Designing a minibinder against a bacterial plasmid maintenance system killer protein

Target, the plasmid maintenance system killer protein: MRFPGHIQRIALRKLFMLHRAKELQDLRIPPANRLEKLKGGRIGQYSIRINDQWRICFLWHDANAYDIEIVDYH

Starting binder: MKRFKFSGRELQELMKEAAKAQYEAGPKPLPDEDEDELYDPEIDKILGQLYPAFKYAEKIGKPPKTNSVNEVFNIGEENLAELKKEGKIQ

Computed backbone of the complex, before any changes:
């Protein structure tokens, strides 16, 4: 599966942030992450921003992100 | 609306392709960065260095067992440490 290279590099940085976070609230920094809880989704589902068009959605538990989705909000 | 779901193997492949792009570009700000992003060039360096490690994992057939972000990064970080120990990278 392929994305534009600059989206891939941003996504990699954001995935690394998911990897390094010890708690969910760590993901509020940087503020550009626009951390959101997904109300209509599964319990424990959140998203962080790649850019104005794309977000990473994930299931968070035990200091780990699972079930990664990259979603186009265009 | 498009939605791309990733298995562990697909996530590993995404990370490898992104790490290749990062390795080739070197540390530099991206054109779409929000002003609220906190750019750290040392992070770009780390992420680019994972490209050889992800290629090594592919060569030895060490796929992730789950679809967790930590597992895919841990495989890459373990491979990076092994490559440095063997003198194959700096």
């Amino acid at each position: 599966m392929r994305f534009p290279g600059h989206i891939q590099r941003i996504a990699l940085r954001k995935l690394f942030m998911l990897h390094r976070a010890k708690e969910l609230q760590d993901l509020r920094i940087p503020p550009a992450n626009r951390l959101e809880k997904l109300k209509g989704g599964r319990i424990g589902q959140y998203s962080i921003r790649i850019n104005d068009q794309w977000r990473i959605c994930f299931l968070w538990h035990d200091a780990n992100a699972y079930d990664i989705e990259i979603v186009d909000y265009h | 609306m498009k939605r791309f779901k990733f298995s562990g193997r697909e996530l590993q492949e995404l990370m490898k392709e992104a790490a290749k792009a990062q390795y080739e570009a070197g540390p530099k700000p991206l054109p779409d960065e929000d002003e609220d992003e906190l750019y750290d060039p040392e992070i770009d360096k780390i992420l680019g260095q994972l490209y050889p490690a992800f290629k090594y994992a592919e060569k030895i057939g060490k796929p992730p067992k789950t679809n967790s972000v930590n597992e895919v990064f841990n495989i890459g970080e373990e491979n990076l440490a092994e490559l440095k120990k063997e003198g194959k990278i700096q």

All complexes described here are computer models, so the structures and binding outcomes are predicted rather than measured.

The starting binder is the initial template, meaning the best design so far. Its loop residue Phe6 packs on target Phe3, Ile68 and Ile70, with a backbone hydrogen bond to Ile68, while its Phe73, in helix 3, rests on target Leu12, Leu15, Phe16 and His19. How does a mutant with p.Phe6Trp and p.Phe73Glu fare?

Prediction: A large loss. Trp6 loses its hold on target Ile68, and Glu73 leaves both leucines. A bulkier ring and a charge on a hydrophobic patch could each be responsible.

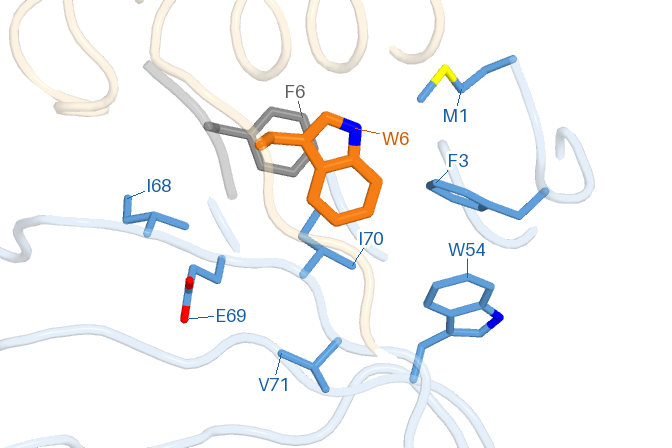
The p.Phe6Trp edit near target Phe3, Ile68 and Ile70, with the old side chain gray, the new one orange and target residues blue. Throughout, dashed lines are the polar contacts of just the one model drawn; the text follows the consensus of the predictions, so the two can differ.

Binder Phe4, in strand 1, packs on target Met1, Phe3 and Trp54. Binder Glu37, in a loop, forms a salt bridge with target Lys14. What follows from p.Phe4Tyr with p.Glu37Asp?

Prediction: The pair is neutral. Tyr4 keeps target Phe3 and Trp54, while the shorter Asp37 loses the salt bridge, which may therefore be dispensable.

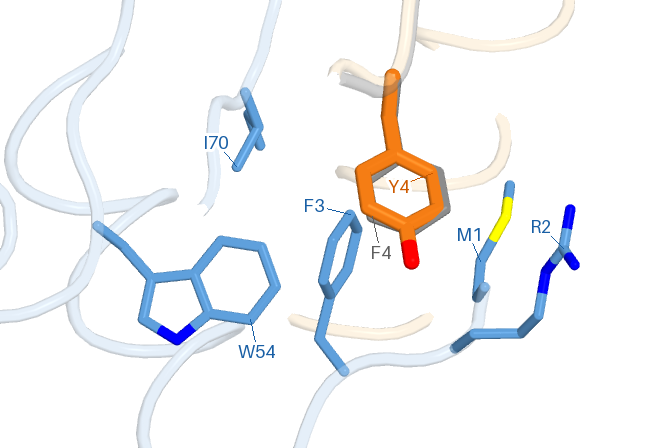
The p.Phe4Tyr edit beside target Met1, Phe3 and Trp54.

Binder Gly26, in a loop, only grazes target Arg9. What does p.Gly26Ala do?

Prediction: No appreciable change. Alanine also just brushes that arginine, so its methyl group seems to add little.

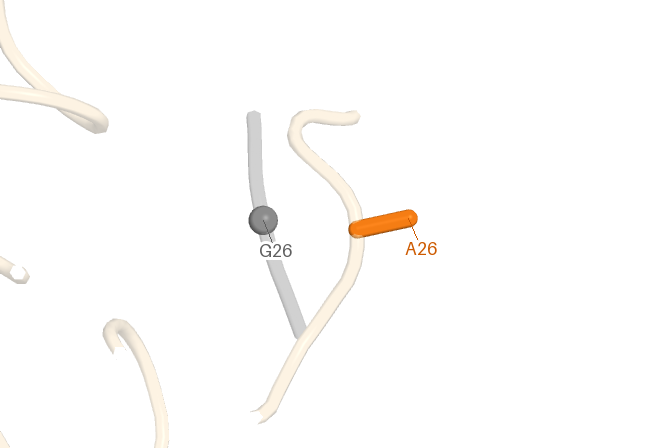
The p.Gly26Ala edit, with no target residue near enough to draw.

Besides its ring contacts, binder Phe4 makes a backbone hydrogen bond to target Ile70. How does p.Phe4Leu compare?

Prediction: This mutant is level with the template. Leu4 loses target Trp54 but keeps Met1, Phe3 and the backbone bond, suggesting that an aromatic ring is optional.

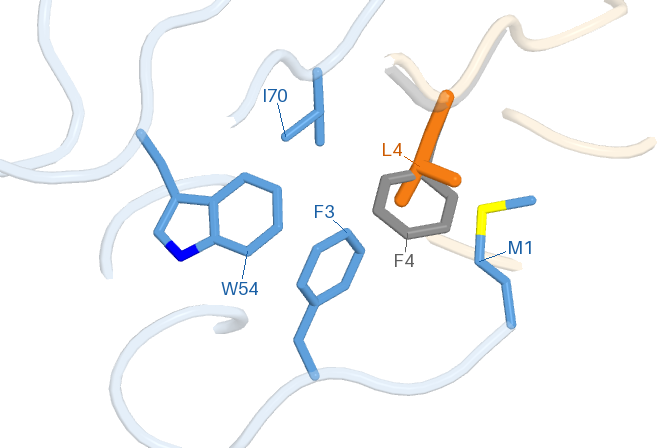
The p.Phe4Leu edit among target Met1, Phe3, Trp54 and Ile70.

Binder Ala18, in helix 1, sits against target Gln8 and Leu12. What is the effect of p.Ala18Val?

Prediction: The edit is deleterious. Valine additionally reaches target Arg9, but binder Ala21 and Gln22 stop packing on that residue, and binder Glu17 loses its hydrogen bond to target Gln8. The branched side chain probably crowds closely fitted helices.

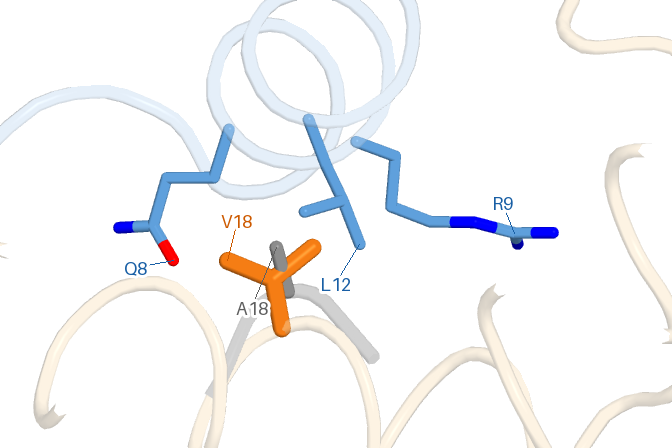
The p.Ala18Val edit facing target Gln8, Arg9 and Leu12.

Binder Lys2, in strand 1, pairs with target Asp72 through the backbone. What happens with p.Lys2Tyr?

Prediction: Binding is essentially unchanged. Tyrosine retains the bond and adds packing on Asp72, consistent with a position that works mainly through its backbone.

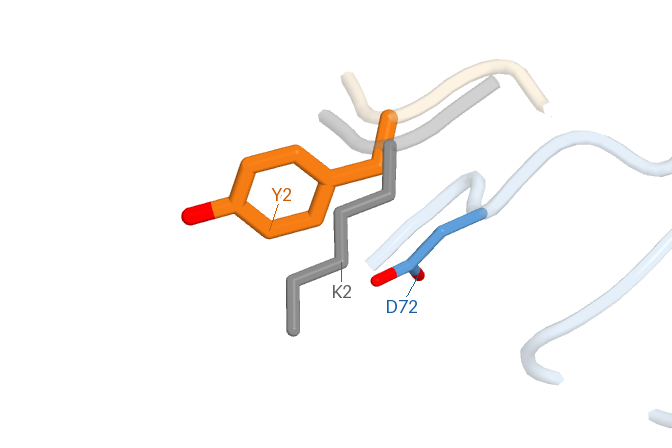
The p.Lys2Tyr edit next to target Asp72.

Binder Phe73 covers target Leu12, Leu15, Phe16 and His19. How does p.Phe73Met fare?

Prediction: The edit is beneficial, and this mutant becomes the template. Met73 gives up target Leu12 but holds the others. A flexible hydrophobic chain may fit this helical surface more comfortably than a rigid ring.

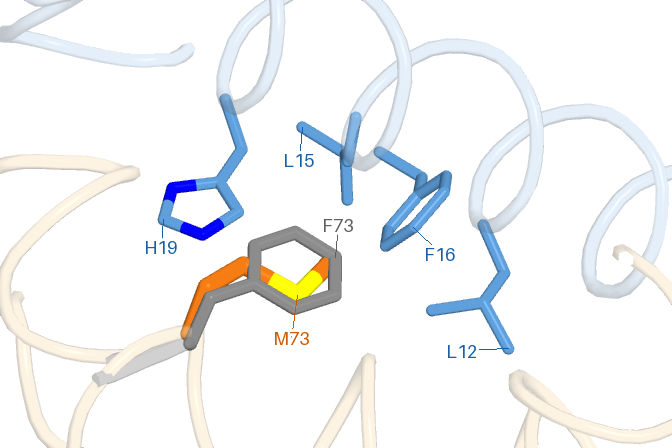
The p.Phe73Met edit against target Leu12, Leu15, Phe16 and His19.

Binder Glu24, in helix 1, has no lasting contact with the target. What comes of reversing its charge with p.Glu24Lys?

Prediction: The reversal is neutral. Lysine makes no lasting contact either, so the position probably faces solvent.

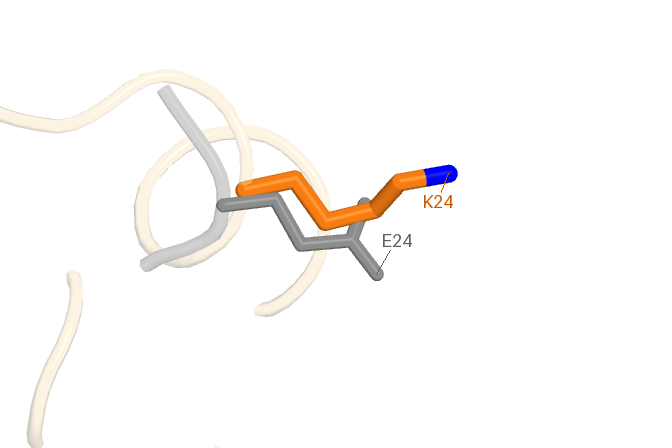
The p.Glu24Lys edit, with no target residue within drawing range.

Binder Gln22, in helix 1, packs on and hydrogen-bonds to target Arg9. What does p.Gln22Asn do?

Prediction: Neither gain nor loss. Asparagine preserves both interactions, so either amide apparently reaches the flexible arginine.

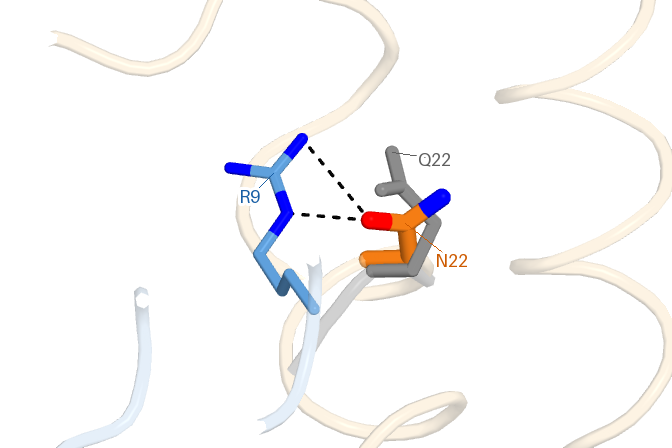
The p.Gln22Asn edit beside target Arg9.

In the template, binder Glu17 of helix 1 lightly touches target Met1 and Gln8, and binder Asn67, in a loop, hydrogen-bonds to target Asp67. What results from p.Glu17Tyr with p.Asn67Leu?

Prediction: Together they weaken binding. Tyr17 packs on target Met1, but Leu67 has no steady partner. The lost hydrogen bond is a plausible cause, though neither edit is tested alone.

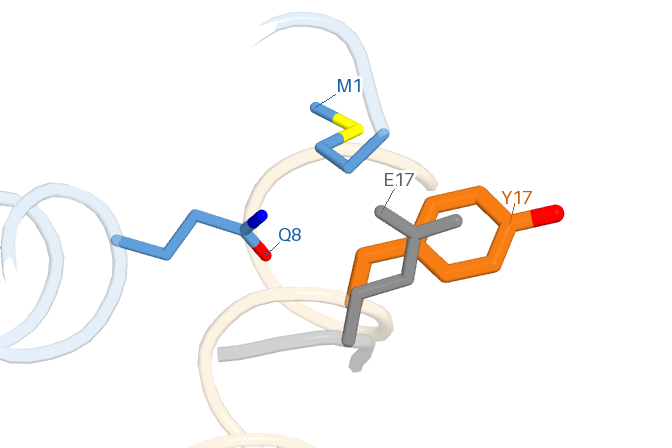
The p.Glu17Tyr edit near target Met1 and Gln8.

Binder Met1, at the chain's start, packs on target Val71 and Tyr73, and binder Met73 on target Leu15, Phe16 and His19. How do p.Met1Arg and p.Met73Asn fare together?

Prediction: They are strongly deleterious. Arg1 trades target Val71 for a hydrogen bond to the target His74 backbone, and Asn73 retains only target His19. Both edits give up hydrophobic packing, and either could account for the loss.

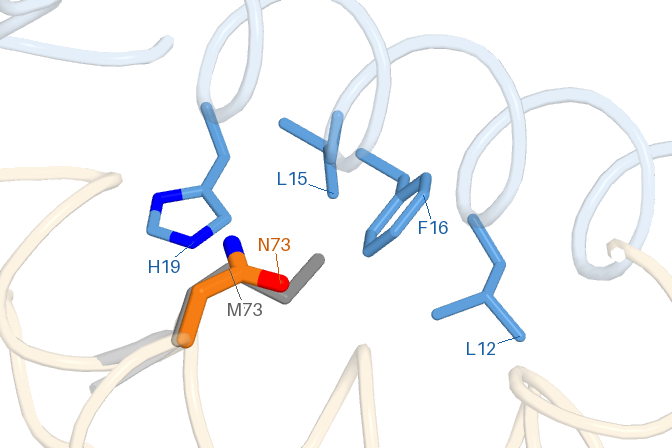
The p.Met73Asn edit opposite target Leu12, Leu15, Phe16 and His19.

In helix 1, binder Ala19 skims target Leu12 and binder Ala21 packs on target Arg9. What about p.Ala19Asn with p.Ala21Tyr?

Prediction: Binding weakens sharply. Asn19 presses a polar amide against target Leu12, while Tyr21 contacts target Gly5 instead of Arg9. Mismatched polarity or ring bulk may be at fault, and this mutant cannot separate them.

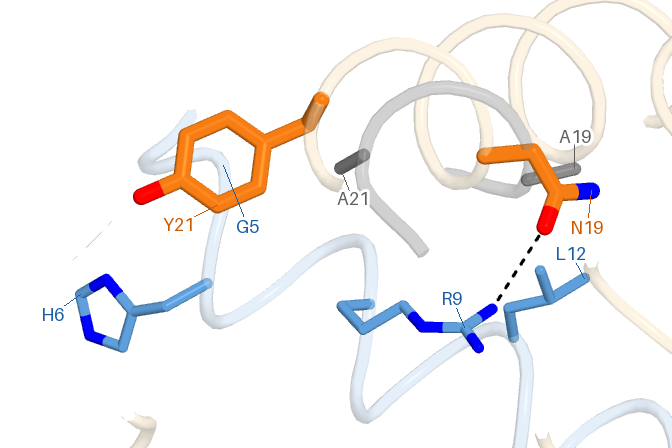
The p.Ala19Asn and p.Ala21Tyr edits near target Gly5, His6, Arg9 and Leu12.

Binder Phe4 still touches target Met1, Phe3 and Trp54. What does p.Phe4Leu do in the template carrying Met73?

Prediction: It is again neutral. Leu4 now packs only on target Phe3 but keeps its backbone bond to Ile70, so strand pairing may matter more than the ring.

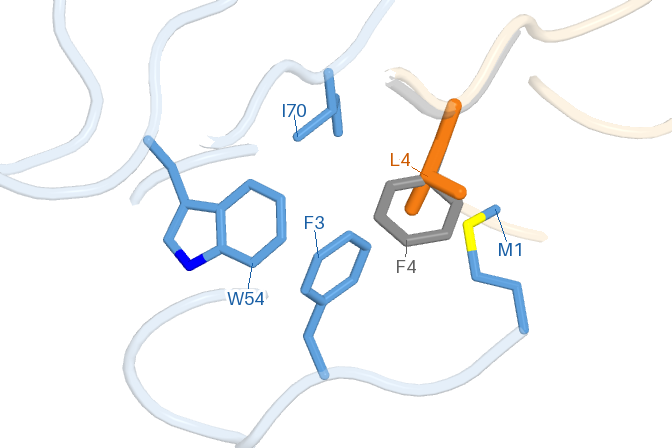
The p.Phe4Leu edit with target Met1, Phe3, Trp54 and Ile70.

Binder Lys2 bonds to the target Asp72 backbone. Binder Asn70, in helix 3, hydrogen-bonds to target His19, Asn64 and the Ala63 backbone. What follows from p.Lys2Phe with p.Asn70Leu?

Prediction: A loss. Phe2 preserves the strand pairing, whereas Leu70 keeps only packing and a backbone bond with target Asn64. Since tyrosine is tolerated at binder position 2, the missing amide at 70 is the likelier cause.

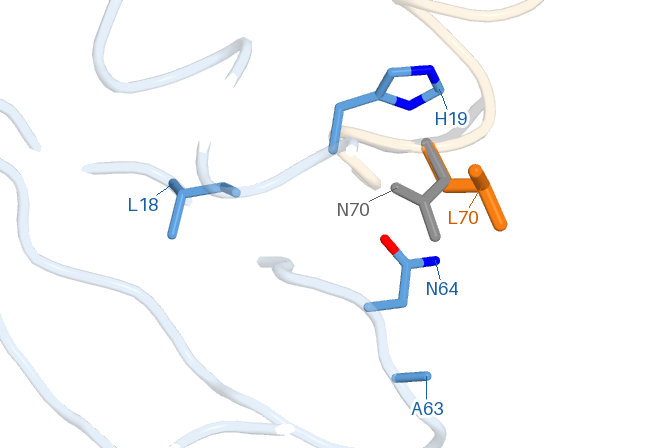
The p.Asn70Leu edit among target His19, Ala63 and Asn64.

Binder Ala21 rests on target Arg9, while binder Pro27, in a loop, makes no persistent target contact. How does a mutant with p.Ala21Glu and p.Pro27Ala compare?

Prediction: The pair strengthens binding, and both edits enter the template. Glu21 packs on target Gly5 as well as Arg9, Ala27 stays clear of the target, and binder Pro31 now meets target His6. Glutamate may suit the nearby positive charge, although no salt bridge appears, or removing proline may let the loop settle. Neither edit can be credited alone.

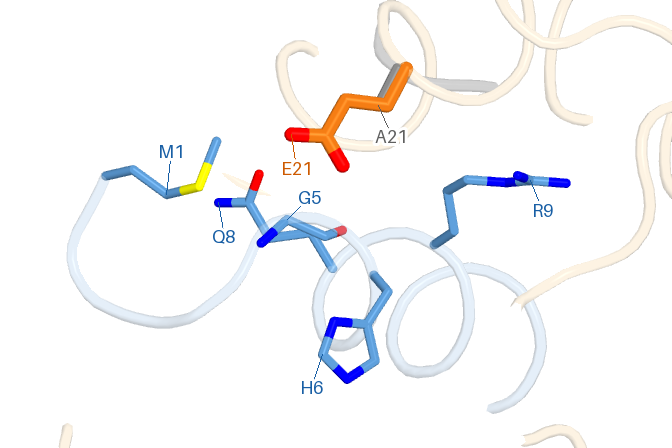
The p.Ala21Glu edit near target Gly5, Gln8 and Arg9.

Binder Arg3, in strand 1, forms a salt bridge with target Glu69 and packs on Val71. Binder Ser68, in a loop, hydrogen-bonds to target Asn64 and touches Tyr66. What is the effect of p.Arg3Ala with p.Ser68Trp?

Prediction: The loss is large. Both positions give up these contacts, and binder Phe4 loses its backbone bond to target Ile70. The strand seems to loosen, though tryptophan may also be too big for the serine's place.

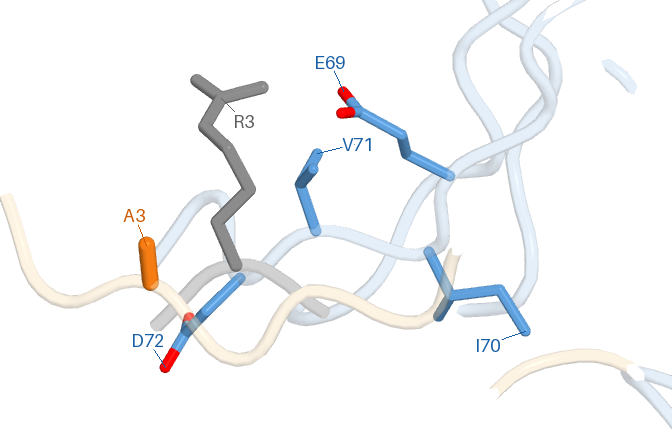
The p.Arg3Ala edit alongside target Glu69, Ile70, Val71 and Asp72.

In the template, binder Tyr39, in a loop, makes only glancing contact with target Arg13. What does p.Tyr39Phe do?

Prediction: Little changes, and the template stays. Phenylalanine packs on Arg13 without evident benefit, and the hydroxyl appears unnecessary.

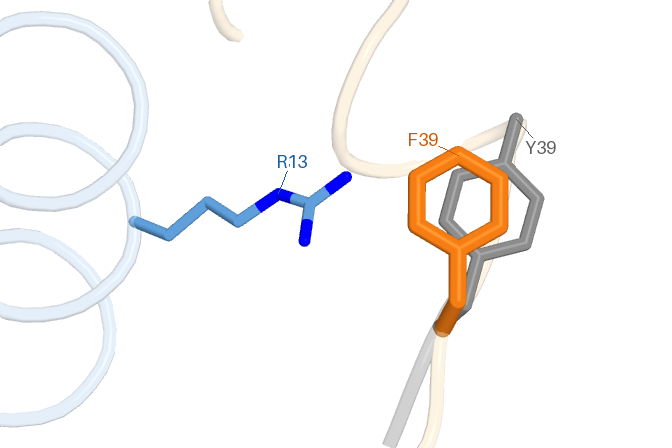
The p.Tyr39Phe edit beside target Arg13.

The best design overall carries p.Ala21Glu, p.Pro27Ala and p.Phe73Met. It is predicted to bind far better than the starting binder, and its interface is modeled with confidence.

Final binder: MKRFKFSGRELQELMKEAAKEQYEAGAKPLPDEDEDELYDPEIDKILGQLYPAFKYAEKIGKPPKTNSVNEVMNIGEENLAELKKEGKIQ

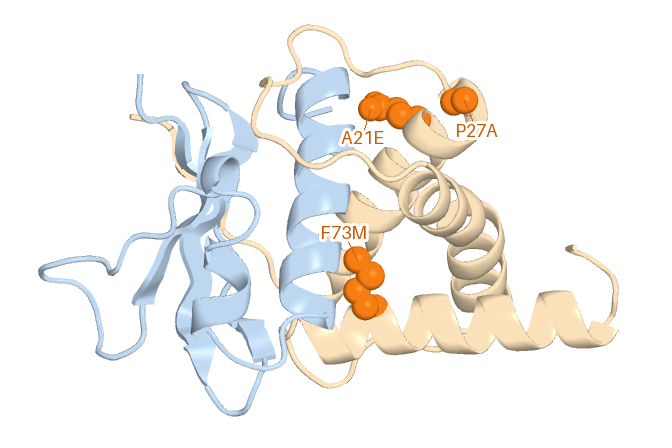
The whole final complex, with the target pale blue, the binder pale orange and side chains that differ from the start as orange spheres.

The predictions favor a binder that pairs its first strand with target Ile68 to Asp72 and covers the target helix bearing Leu12, Leu15 and Phe16. Along that strand and the adjoining loop, they favor keeping binder Arg3 opposite target Glu69 and binder Phe6 against target Phe3, Ile68 and Ile70. Binder position 2 tolerates tyrosine, and position 4 accepts phenylalanine, tyrosine or leucine.

Against the target helix, the predictions favor methionine at binder position 73, a small alanine at 18, an amide at 22, and Glu21 together with Ala27. Binder Met15, Leu47 and Val69 supply further hydrophobic packing, although they are untested. Around target His19, Asn64 and Asp67, the favored designs retain the small hydrogen-bonding side chains of binder Asn67, Ser68 and Asn70.

The clearest thing to avoid is valine at binder position 18, which is predicted to be deleterious by itself. Paired edits also caution against polar residues at 19 or 73, larger rings at 6, 21 or 68, removing Arg3, and leucine in place of Asn67 or Asn70.